# Side-chain replacements in a minibinder for UCP020217

The target is UCP020217 from Desulfonema limicola.

Target sequence: MYREKKGNILGRHRNLAWKLAEEAAGLLKKLFCAQKVVVFGSLTSETNFTEWSDIDLAAWGLPLCDYYKAVAAVTGLSPDFEINLVVPGMCSESLLKKIMTQGIAI

Starting minibinder: MLSVEEVLARYLSPRQRANFEAFLDYLKRERGIDDAEAEEILREGIEYYLPYLDRHGEPRIERLAEKARAARRR

Predicted structure:
Amino acid sequence: MYREKKGNILGRHRNLAWKLAEEAAGLLKKLFCAQKVVVFGSLTSETNFTEWSDIDLAAWGLPLCDYYKAVAAVTGLSPDFEINLVVPGMCSESLLKKIMTQGIAI
Amino acid sequence: MLSVEEVLARYLSPRQRANFEAFLDYLKRERGIDDAEAEEILREGIEYYLPYLDRHGEPRIERLAEKARAARRR
Repeated sequence: MYREKKGNILGRHRNLAWKLAEEAAGLLKKLFCAQKVVVFGSLTSETNFTEWSDIDLAAWGLPLCDYYKAVAAVTGLSPDFEINLVVPGMCSESLLKKIMTQGIAI
Repeated sequence: MLSVEEVLARYLSPRQRANFEAFLDYLKRERGIDDAEAEEILREGIEYYLPYLDRHGEPRIERLAEKARAARRR
């Protein structure tokens, strides 16, 4: 019988978050013209993603007038995770550096 | 029907609100969009956001409150 441990619960939660990140990236590319979507933050770490962690996404190529609409659309994909969507132009230099060095393109 | 002000005050997390403000600054500072046009882009985005918020509004608000309580749990 499979026993649930805190690590196993968080691992399943993280896998669900990755699936949602991929779904959100597909939506951003298909409906909002995103050319590149990068996952960053704790989701890129096997050990730092908790049950309360956001899904952090950066997107390139969104039309300026569509950023807020894109946020709304990805927010609507699931009630279980908060999606934090940024574009490079709104990011501080330190945040953009973290995204570019630690992020995973999807 | 929810207003733009109500959405900004009640239905965005602190992080989402900060992002909305940072993008507004980006529009004005980097793209030369005047204040009135930038505010209209924000308003249109908020209006688009409302149907998704209504679908998930109560669960999202409750989840945000639970997240805040967990952070303060002692």

All structures and binding changes here are computed predictions, not laboratory measurements.

## 1. Binder position 67

The first mutant carries p.Lys67Arg and is predicted to bind more strongly than the starting design. In the binder's third helix, Lys67 forms salt bridges with target Asp54 and Glu82. Arginine keeps the Asp54 bridge, lies against Trp52 and Glu82, and hydrogen-bonds to the Trp52 backbone. Its broad, flat guanidinium group probably suits this mix of aromatic and acidic neighbours.

Elsewhere, binder Arg60 gains a salt bridge to Glu82 and binder Gln16 a hydrogen bond to target Thr75, while binder Tyr26 leaves target Met90. This mutant becomes the working design.

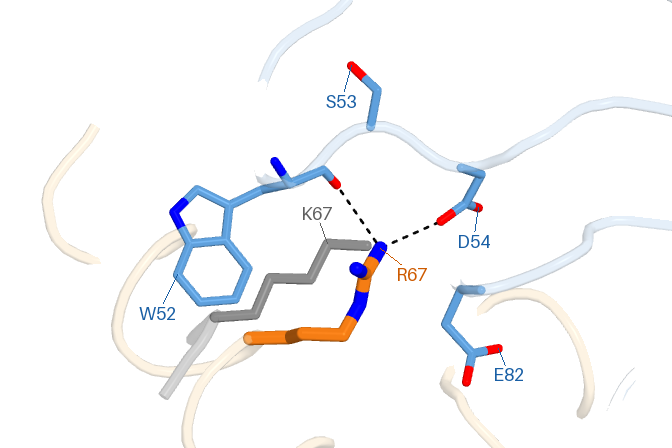
The p.Lys67Arg site, with the old side chain in gray, the new one in orange, and target Trp52, Ser53, Asp54 and Glu82 in blue. In every panel, a dashed line is a polar contact in that particular model; some don't hold up in repeat predictions, and the text doesn't count them.

## 2. Binder position 44

The replacement p.Glu44Lys appears highly detrimental to predicted binding. Glu44, in the third helix, only grazes target Lys69, and the mutant has no reliable bound structure to inspect. Reversing the charge beside a lysine may turn attraction into repulsion, which can act without close contact. Glu44 stays.

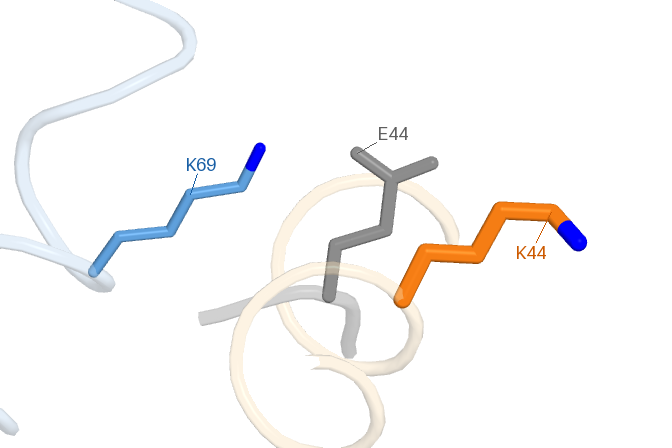
The p.Glu44Lys site beside target Lys69.

## 3. Binder position 23

With p.Phe23Tyr, predicted binding rises. Phe23, in the second helix, sits in a hydrophobic patch formed by target Leu64, Tyr67, Tyr68, Val87 and Met90. Tyrosine keeps the last four contacts and hydrogen-bonds to the backbone of Leu64, a loop residue that binder Ile33 now also touches.

The added hydroxyl plausibly anchors the ring to the loop while preserving most of its nonpolar packing. The working design now carries both Tyr23 and Arg67.

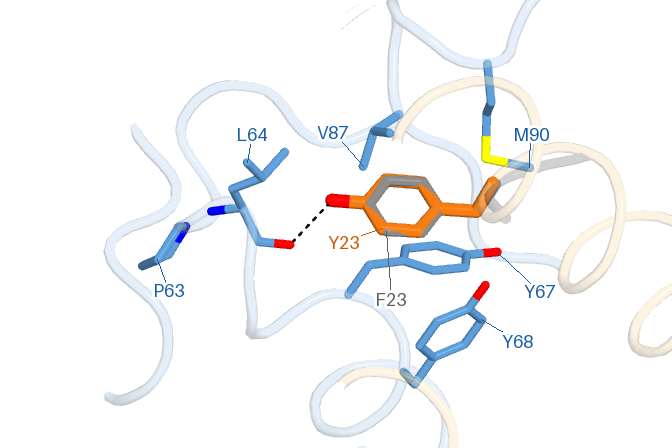
The p.Phe23Tyr site among target Pro63, Leu64, Tyr67, Tyr68, Val87 and Met90.

## 4. Binder position 13

The p.Ser13Asn mutant is expected to bind far more weakly than the working design. Ser13, in the loop before the second helix, hydrogen-bonds to target Glu82, whereas asparagine hardly reaches that residue. The binder shifts on the target, Gln16 loses its bond to target Thr75, and binder Tyr48 leaves target Phe32 and Ala73.

Both side chains are polar, but the longer amide probably cannot reproduce the geometry of serine's hydroxyl. Ser13 is retained.

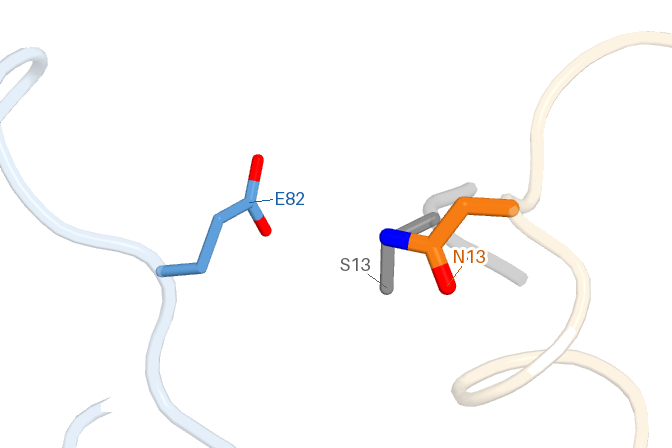
The p.Ser13Asn site beside target Glu82.

## 5. Binder position 67

In the prediction, p.Arg67Lys appears detrimental to binding. Lysine, now restored alongside Tyr23, keeps the salt bridge to target Asp54 and the hydrogen bond to the Trp52 backbone. It loses arginine's packing against Trp52 and Glu82, and binder Tyr48 leaves target Ala73.

Since either residue can make the polar contacts, arginine's advantage in both comparisons seems to lie in its broader packing surface. Arg67 remains.

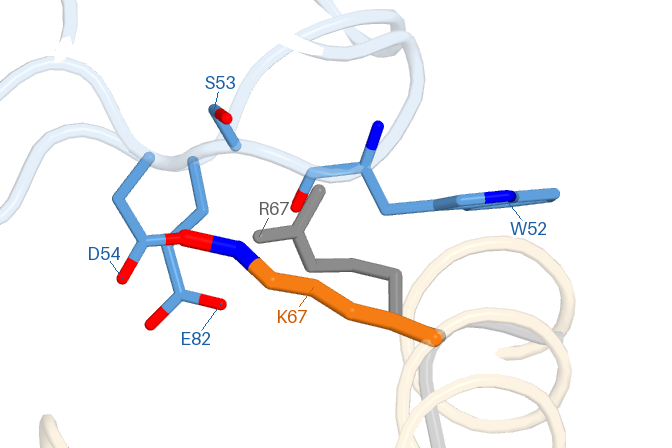
The p.Arg67Lys site with target Trp52, Ser53, Asp54 and Glu82.

## 6. Binder position 20

Given p.Phe20Trp, modelled binding drops sharply. Phe20, in the second helix, rests on target Tyr68 and Val71, and its backbone hydrogen-bonds to Tyr68. Tryptophan preserves both interactions with Tyr68 but loses Val71. Binder Tyr48 and Arg63 also lose their packing on target Ala73 and Asp80, respectively.

The larger double ring may fit poorly against this target helix, so extra hydrophobic area need not help. Phe20 is kept.

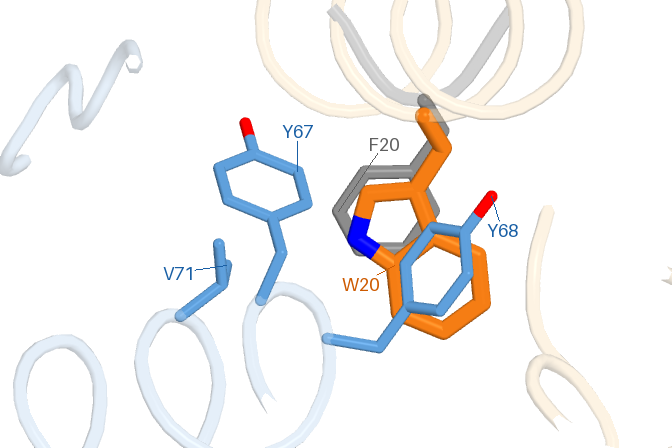
The p.Phe20Trp site with target Tyr67, Tyr68 and Val71.

## 7. Binder position 26

The mutant with p.Tyr26Glu is predicted to bind much more weakly than the working design. Tyr26, in the second helix, lies against target Gly89, and with glutamate no dependable pose emerges.

Glycine has no side chain, leaving a surface that a flat ring can cover. A carboxylate probably covers it poorly and brings charge to the edge of the hydrophobic patch. Tyr26 stays.

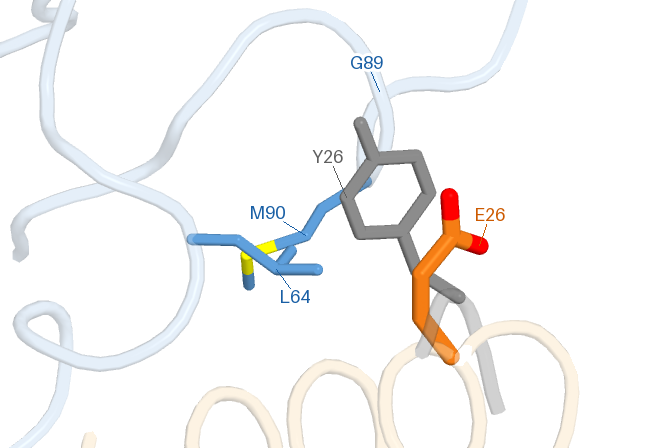
The p.Tyr26Glu site near target Leu64, Gly89 and Met90.

## 8. Binder position 23

The replacement p.Tyr23Val appears strongly detrimental to computed binding. Valine touches target Leu64, Tyr67, Tyr68 and Met90, but loses both Val87 and the hydrogen bond to the Leu64 backbone. Binder Tyr26 trades target Gly89 for Leu64 and Met90, while binder Asn19 leaves Met90 and binder Arg31 leaves Leu64.

Valine is likely too short to fill the space that phenylalanine or tyrosine occupies, and its β-branching is also less favorable in a helix. The working design keeps Tyr23.

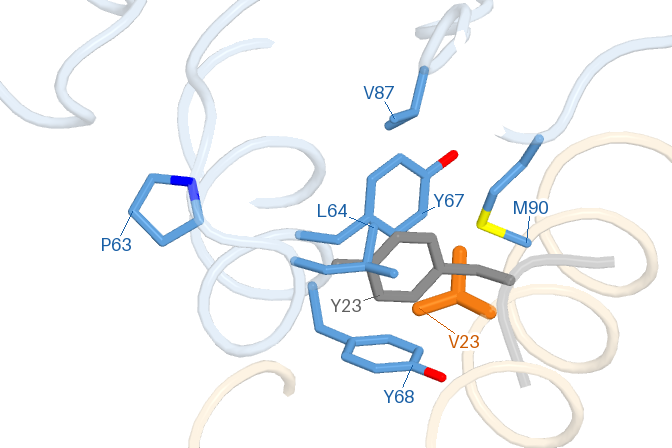
The p.Tyr23Val site among target Pro63, Leu64, Tyr67, Tyr68, Val87 and Met90.

## 9. Binder position 23

With p.Tyr23Arg, predicted binding falls steeply. Tyrosine's hydrogen bond to target Leu64 and its packing in the surrounding patch give way to a complex too uncertain to interpret. Arginine has length and hydrogen-bond donors, but burying its charge among nonpolar side chains is probably costly. Tyr23 is retained.

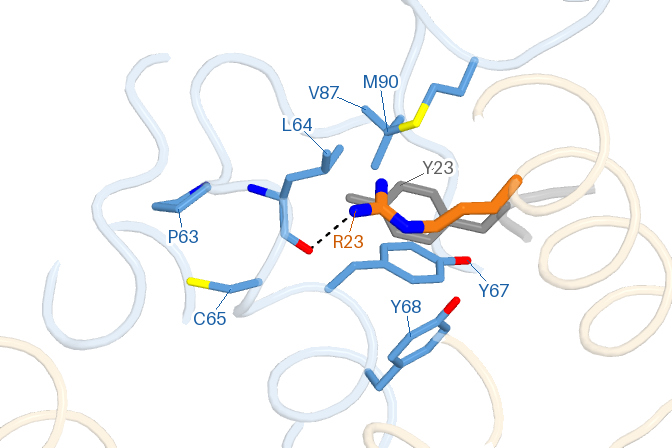
The p.Tyr23Arg site among target Pro63, Leu64, Cys65, Tyr67, Tyr68, Val87 and Met90.

## 10. Binder position 42

The p.Leu42Tyr mutant is expected to bind far more weakly than the working design. Leu42, in the third helix, contacts target Tyr68, and so does the new tyrosine. Further along, binder Tyr48 loses target Phe32 and Ala73.

The local contact does not explain the decline, though a rigid ring might disturb how this helix sits. Leu42 stays.

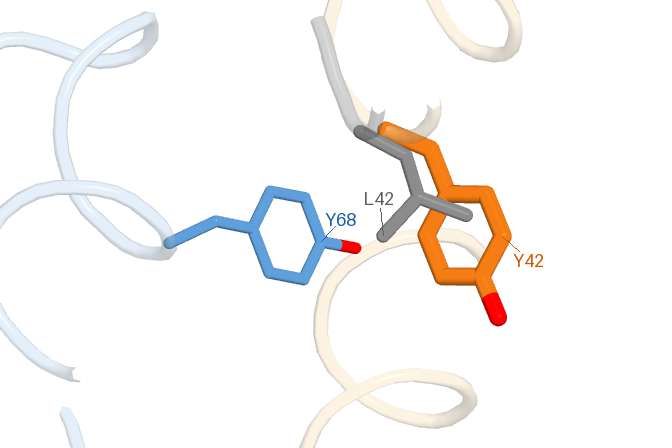
The p.Leu42Tyr site beside target Tyr68.

## 11. Binder position 20

In the model, p.Phe20Leu appears very harmful to binding. Leucine touches target Tyr67 and Tyr68, but lacks phenylalanine's Val71 contact and backbone hydrogen bond to Tyr68. Binder Gln16 gains a bond to the backbone of target Ile83, and binder Tyr23 and Tyr26 settle against target Leu64. Meanwhile, binder Ile33 leaves Leu64, and binder Tyr48 leaves target Phe32 and Ala73.

Both a larger and a smaller side chain lose Val71, suggesting that phenylalanine's particular shape matters. Phe20 remains.

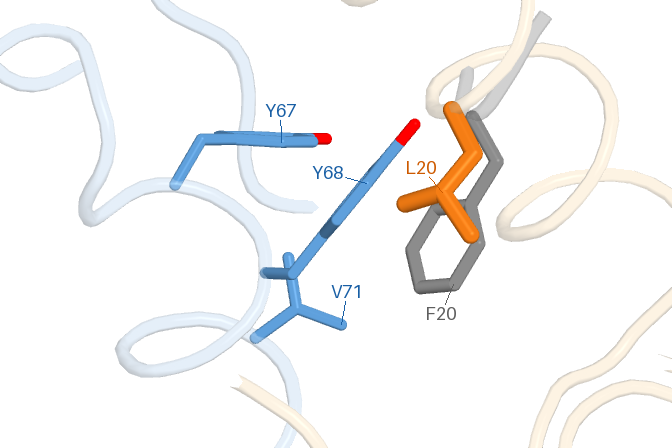
The p.Phe20Leu site with target Tyr67, Tyr68 and Val71.

## 12. Binder position 42

Given p.Leu42Phe, computed binding drops greatly. Like leucine, phenylalanine rests on target Tyr68. Binder Tyr48 exchanges target Phe32 and Ala73 for Ala72, binder Tyr26 gains target Met90, and binder Gln16 loses its bond to target Thr75.

Phenylalanine has no hydroxyl, so that group is unlikely to be the sole problem with tyrosine here. Departing from leucine's shape is a more plausible cause. Leu42 is kept.

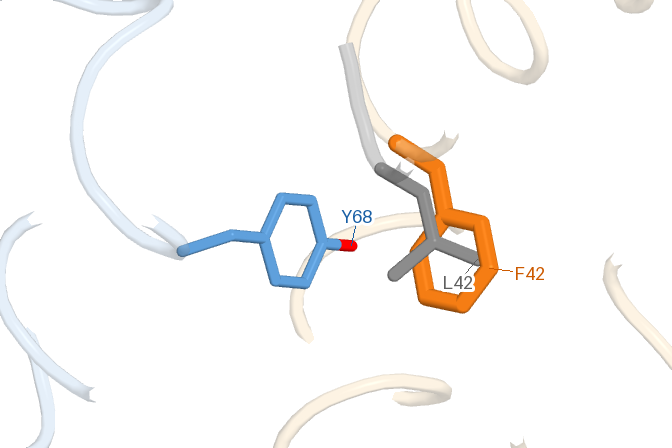
The p.Leu42Phe site beside target Tyr68.

## 13. Binder position 66

The mutant carrying p.Glu66Ala is predicted to bind about as strongly as the working design. Glu66, in the third helix, touches target Trp52, and alanine maintains that contact. The part of the side chain nearest the backbone seems sufficient, with the carboxylate adding little. With no clear gain, the working design keeps Glu66.

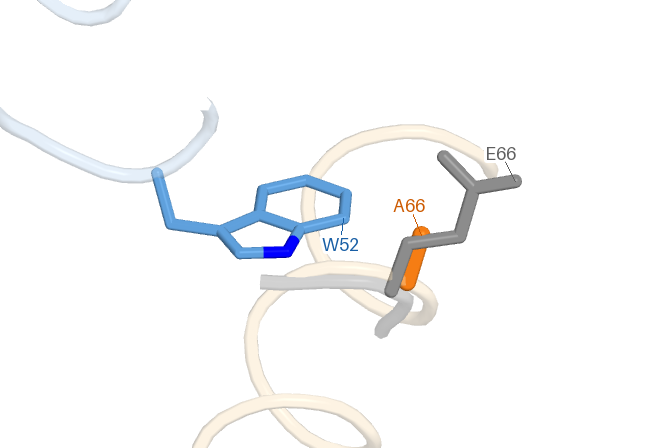
The p.Glu66Ala site beside target Trp52.

## 14. Binder position 42

The replacement p.Leu42Lys appears severely detrimental to predicted binding. Lysine still touches target Tyr68, and no other contact changes, so the contacts do not account for the result.

Taken with the two aromatic mutants, this suggests that the site needs a compact nonpolar side chain, perhaps for packing within the binder as well. Leu42 remains.

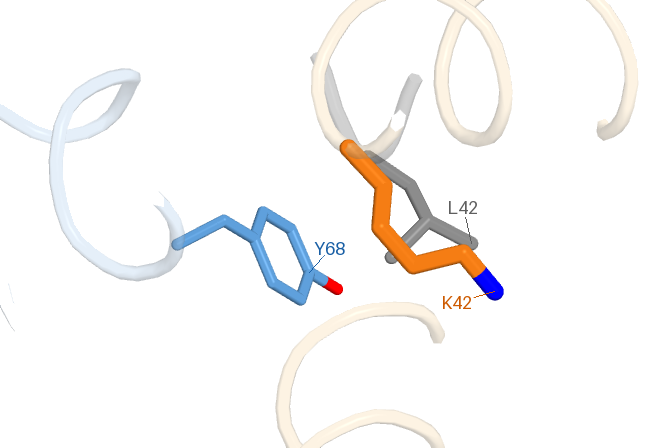
The p.Leu42Lys site beside target Tyr68.

## 15. Binder position 23

With p.Tyr23Glu, modelled binding declines steeply. Where tyrosine fills the hydrophobic patch and bonds to the backbone of target Leu64, glutamate yields no trustworthy pose. It removes the ring and would place a charge in nonpolar surroundings. Arginine fares similarly, so the site seems to disfavor charge of either sign. Tyr23 stays.

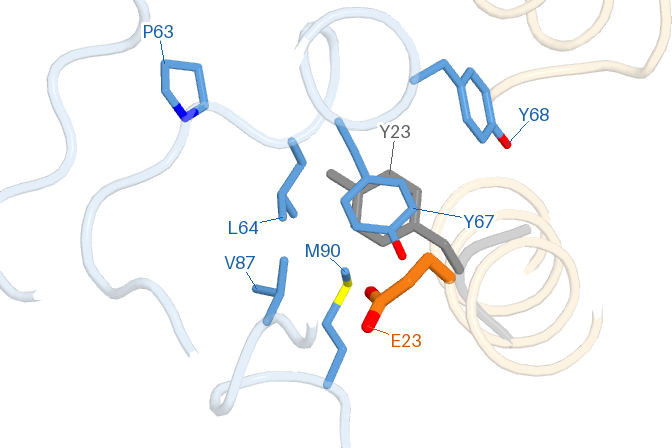
The p.Tyr23Glu site among target Pro63, Leu64, Tyr67, Tyr68, Val87 and Met90.

## 16. Binder position 41

The p.Ile41Val mutant is expected to bind much more weakly than the working design. Ile41, in the third helix, contacts target Cys65 and Tyr68, and valine keeps both. The losses lie elsewhere: binder Tyr48 leaves target Phe32, binder Arg60 loses its salt bridge to target Glu82, and binder Arg63 loses its hydrogen bond to the backbone of target Asp80.

One carbon fewer may loosen the seating of the helix that carries all these binder residues, although the local contacts show no cause. Ile41 is retained.

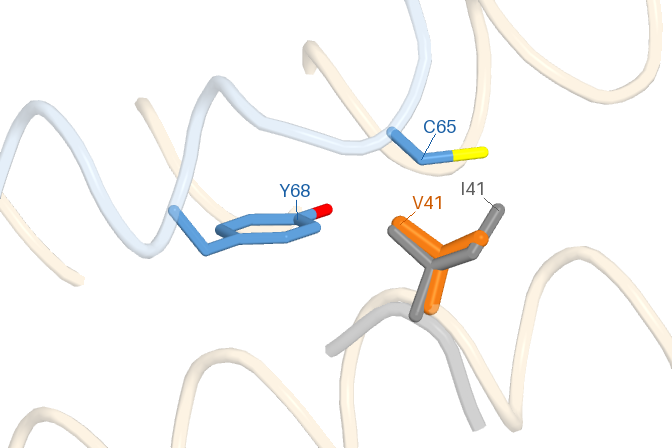
The p.Ile41Val site with target Cys65 and Tyr68.

## The final design

The best design combines p.Phe23Tyr and p.Lys67Arg. It is predicted to bind far better than the starting minibinder, and its interface is modelled with confidence.

Final sequence: MLSVEEVLARYLSPRQRANFEAYLDYLKRERGIDDAEAEEILREGIEYYLPYLDRHGEPRIERLAERARAARRR

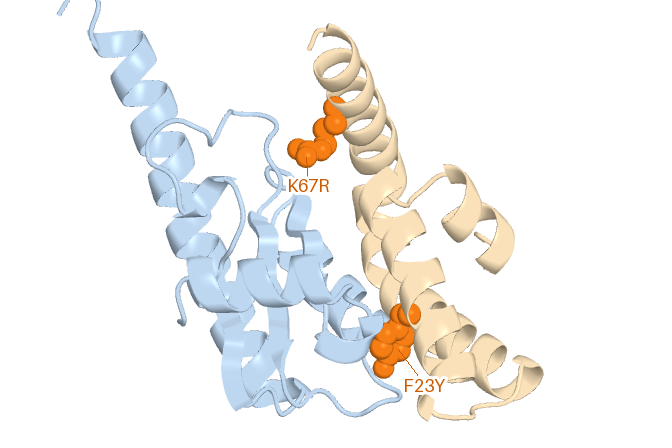
The whole final complex, with the target in pale blue, the binder in pale orange, and the side chains that differ from the start as orange spheres.

## What this target wants from a binder

The predictions favor closely fitted side chains on the hydrophobic surface formed by target Leu64, Tyr67, Tyr68, Val71, Val87 and Met90. Binder position 23 does best with tyrosine, which combines an aromatic ring with a hydrogen bond to the target backbone. Around it, the preferred binder residues are Phe20, Tyr26, Ile41 and Leu42.

At the acidic region around target Asp54 and Glu82, the predictions favor arginine at binder position 67, where it also packs on target Trp52, and a small hydroxyl at position 13. Binder Arg15 and Arg60 add salt bridges here, though neither is tested by replacement. Position 66 accepts either glutamate or alanine.

On the binder, the predictions argue against charge at positions 23, 26 and 42, and against lysine at position 44, near target Lys69. They also disfavor aromatic rings at 42, a larger or smaller side chain at 20, valine at 23 or 41, and asparagine at 13. Even a conservative replacement that keeps its local contacts can sharply lower predicted binding.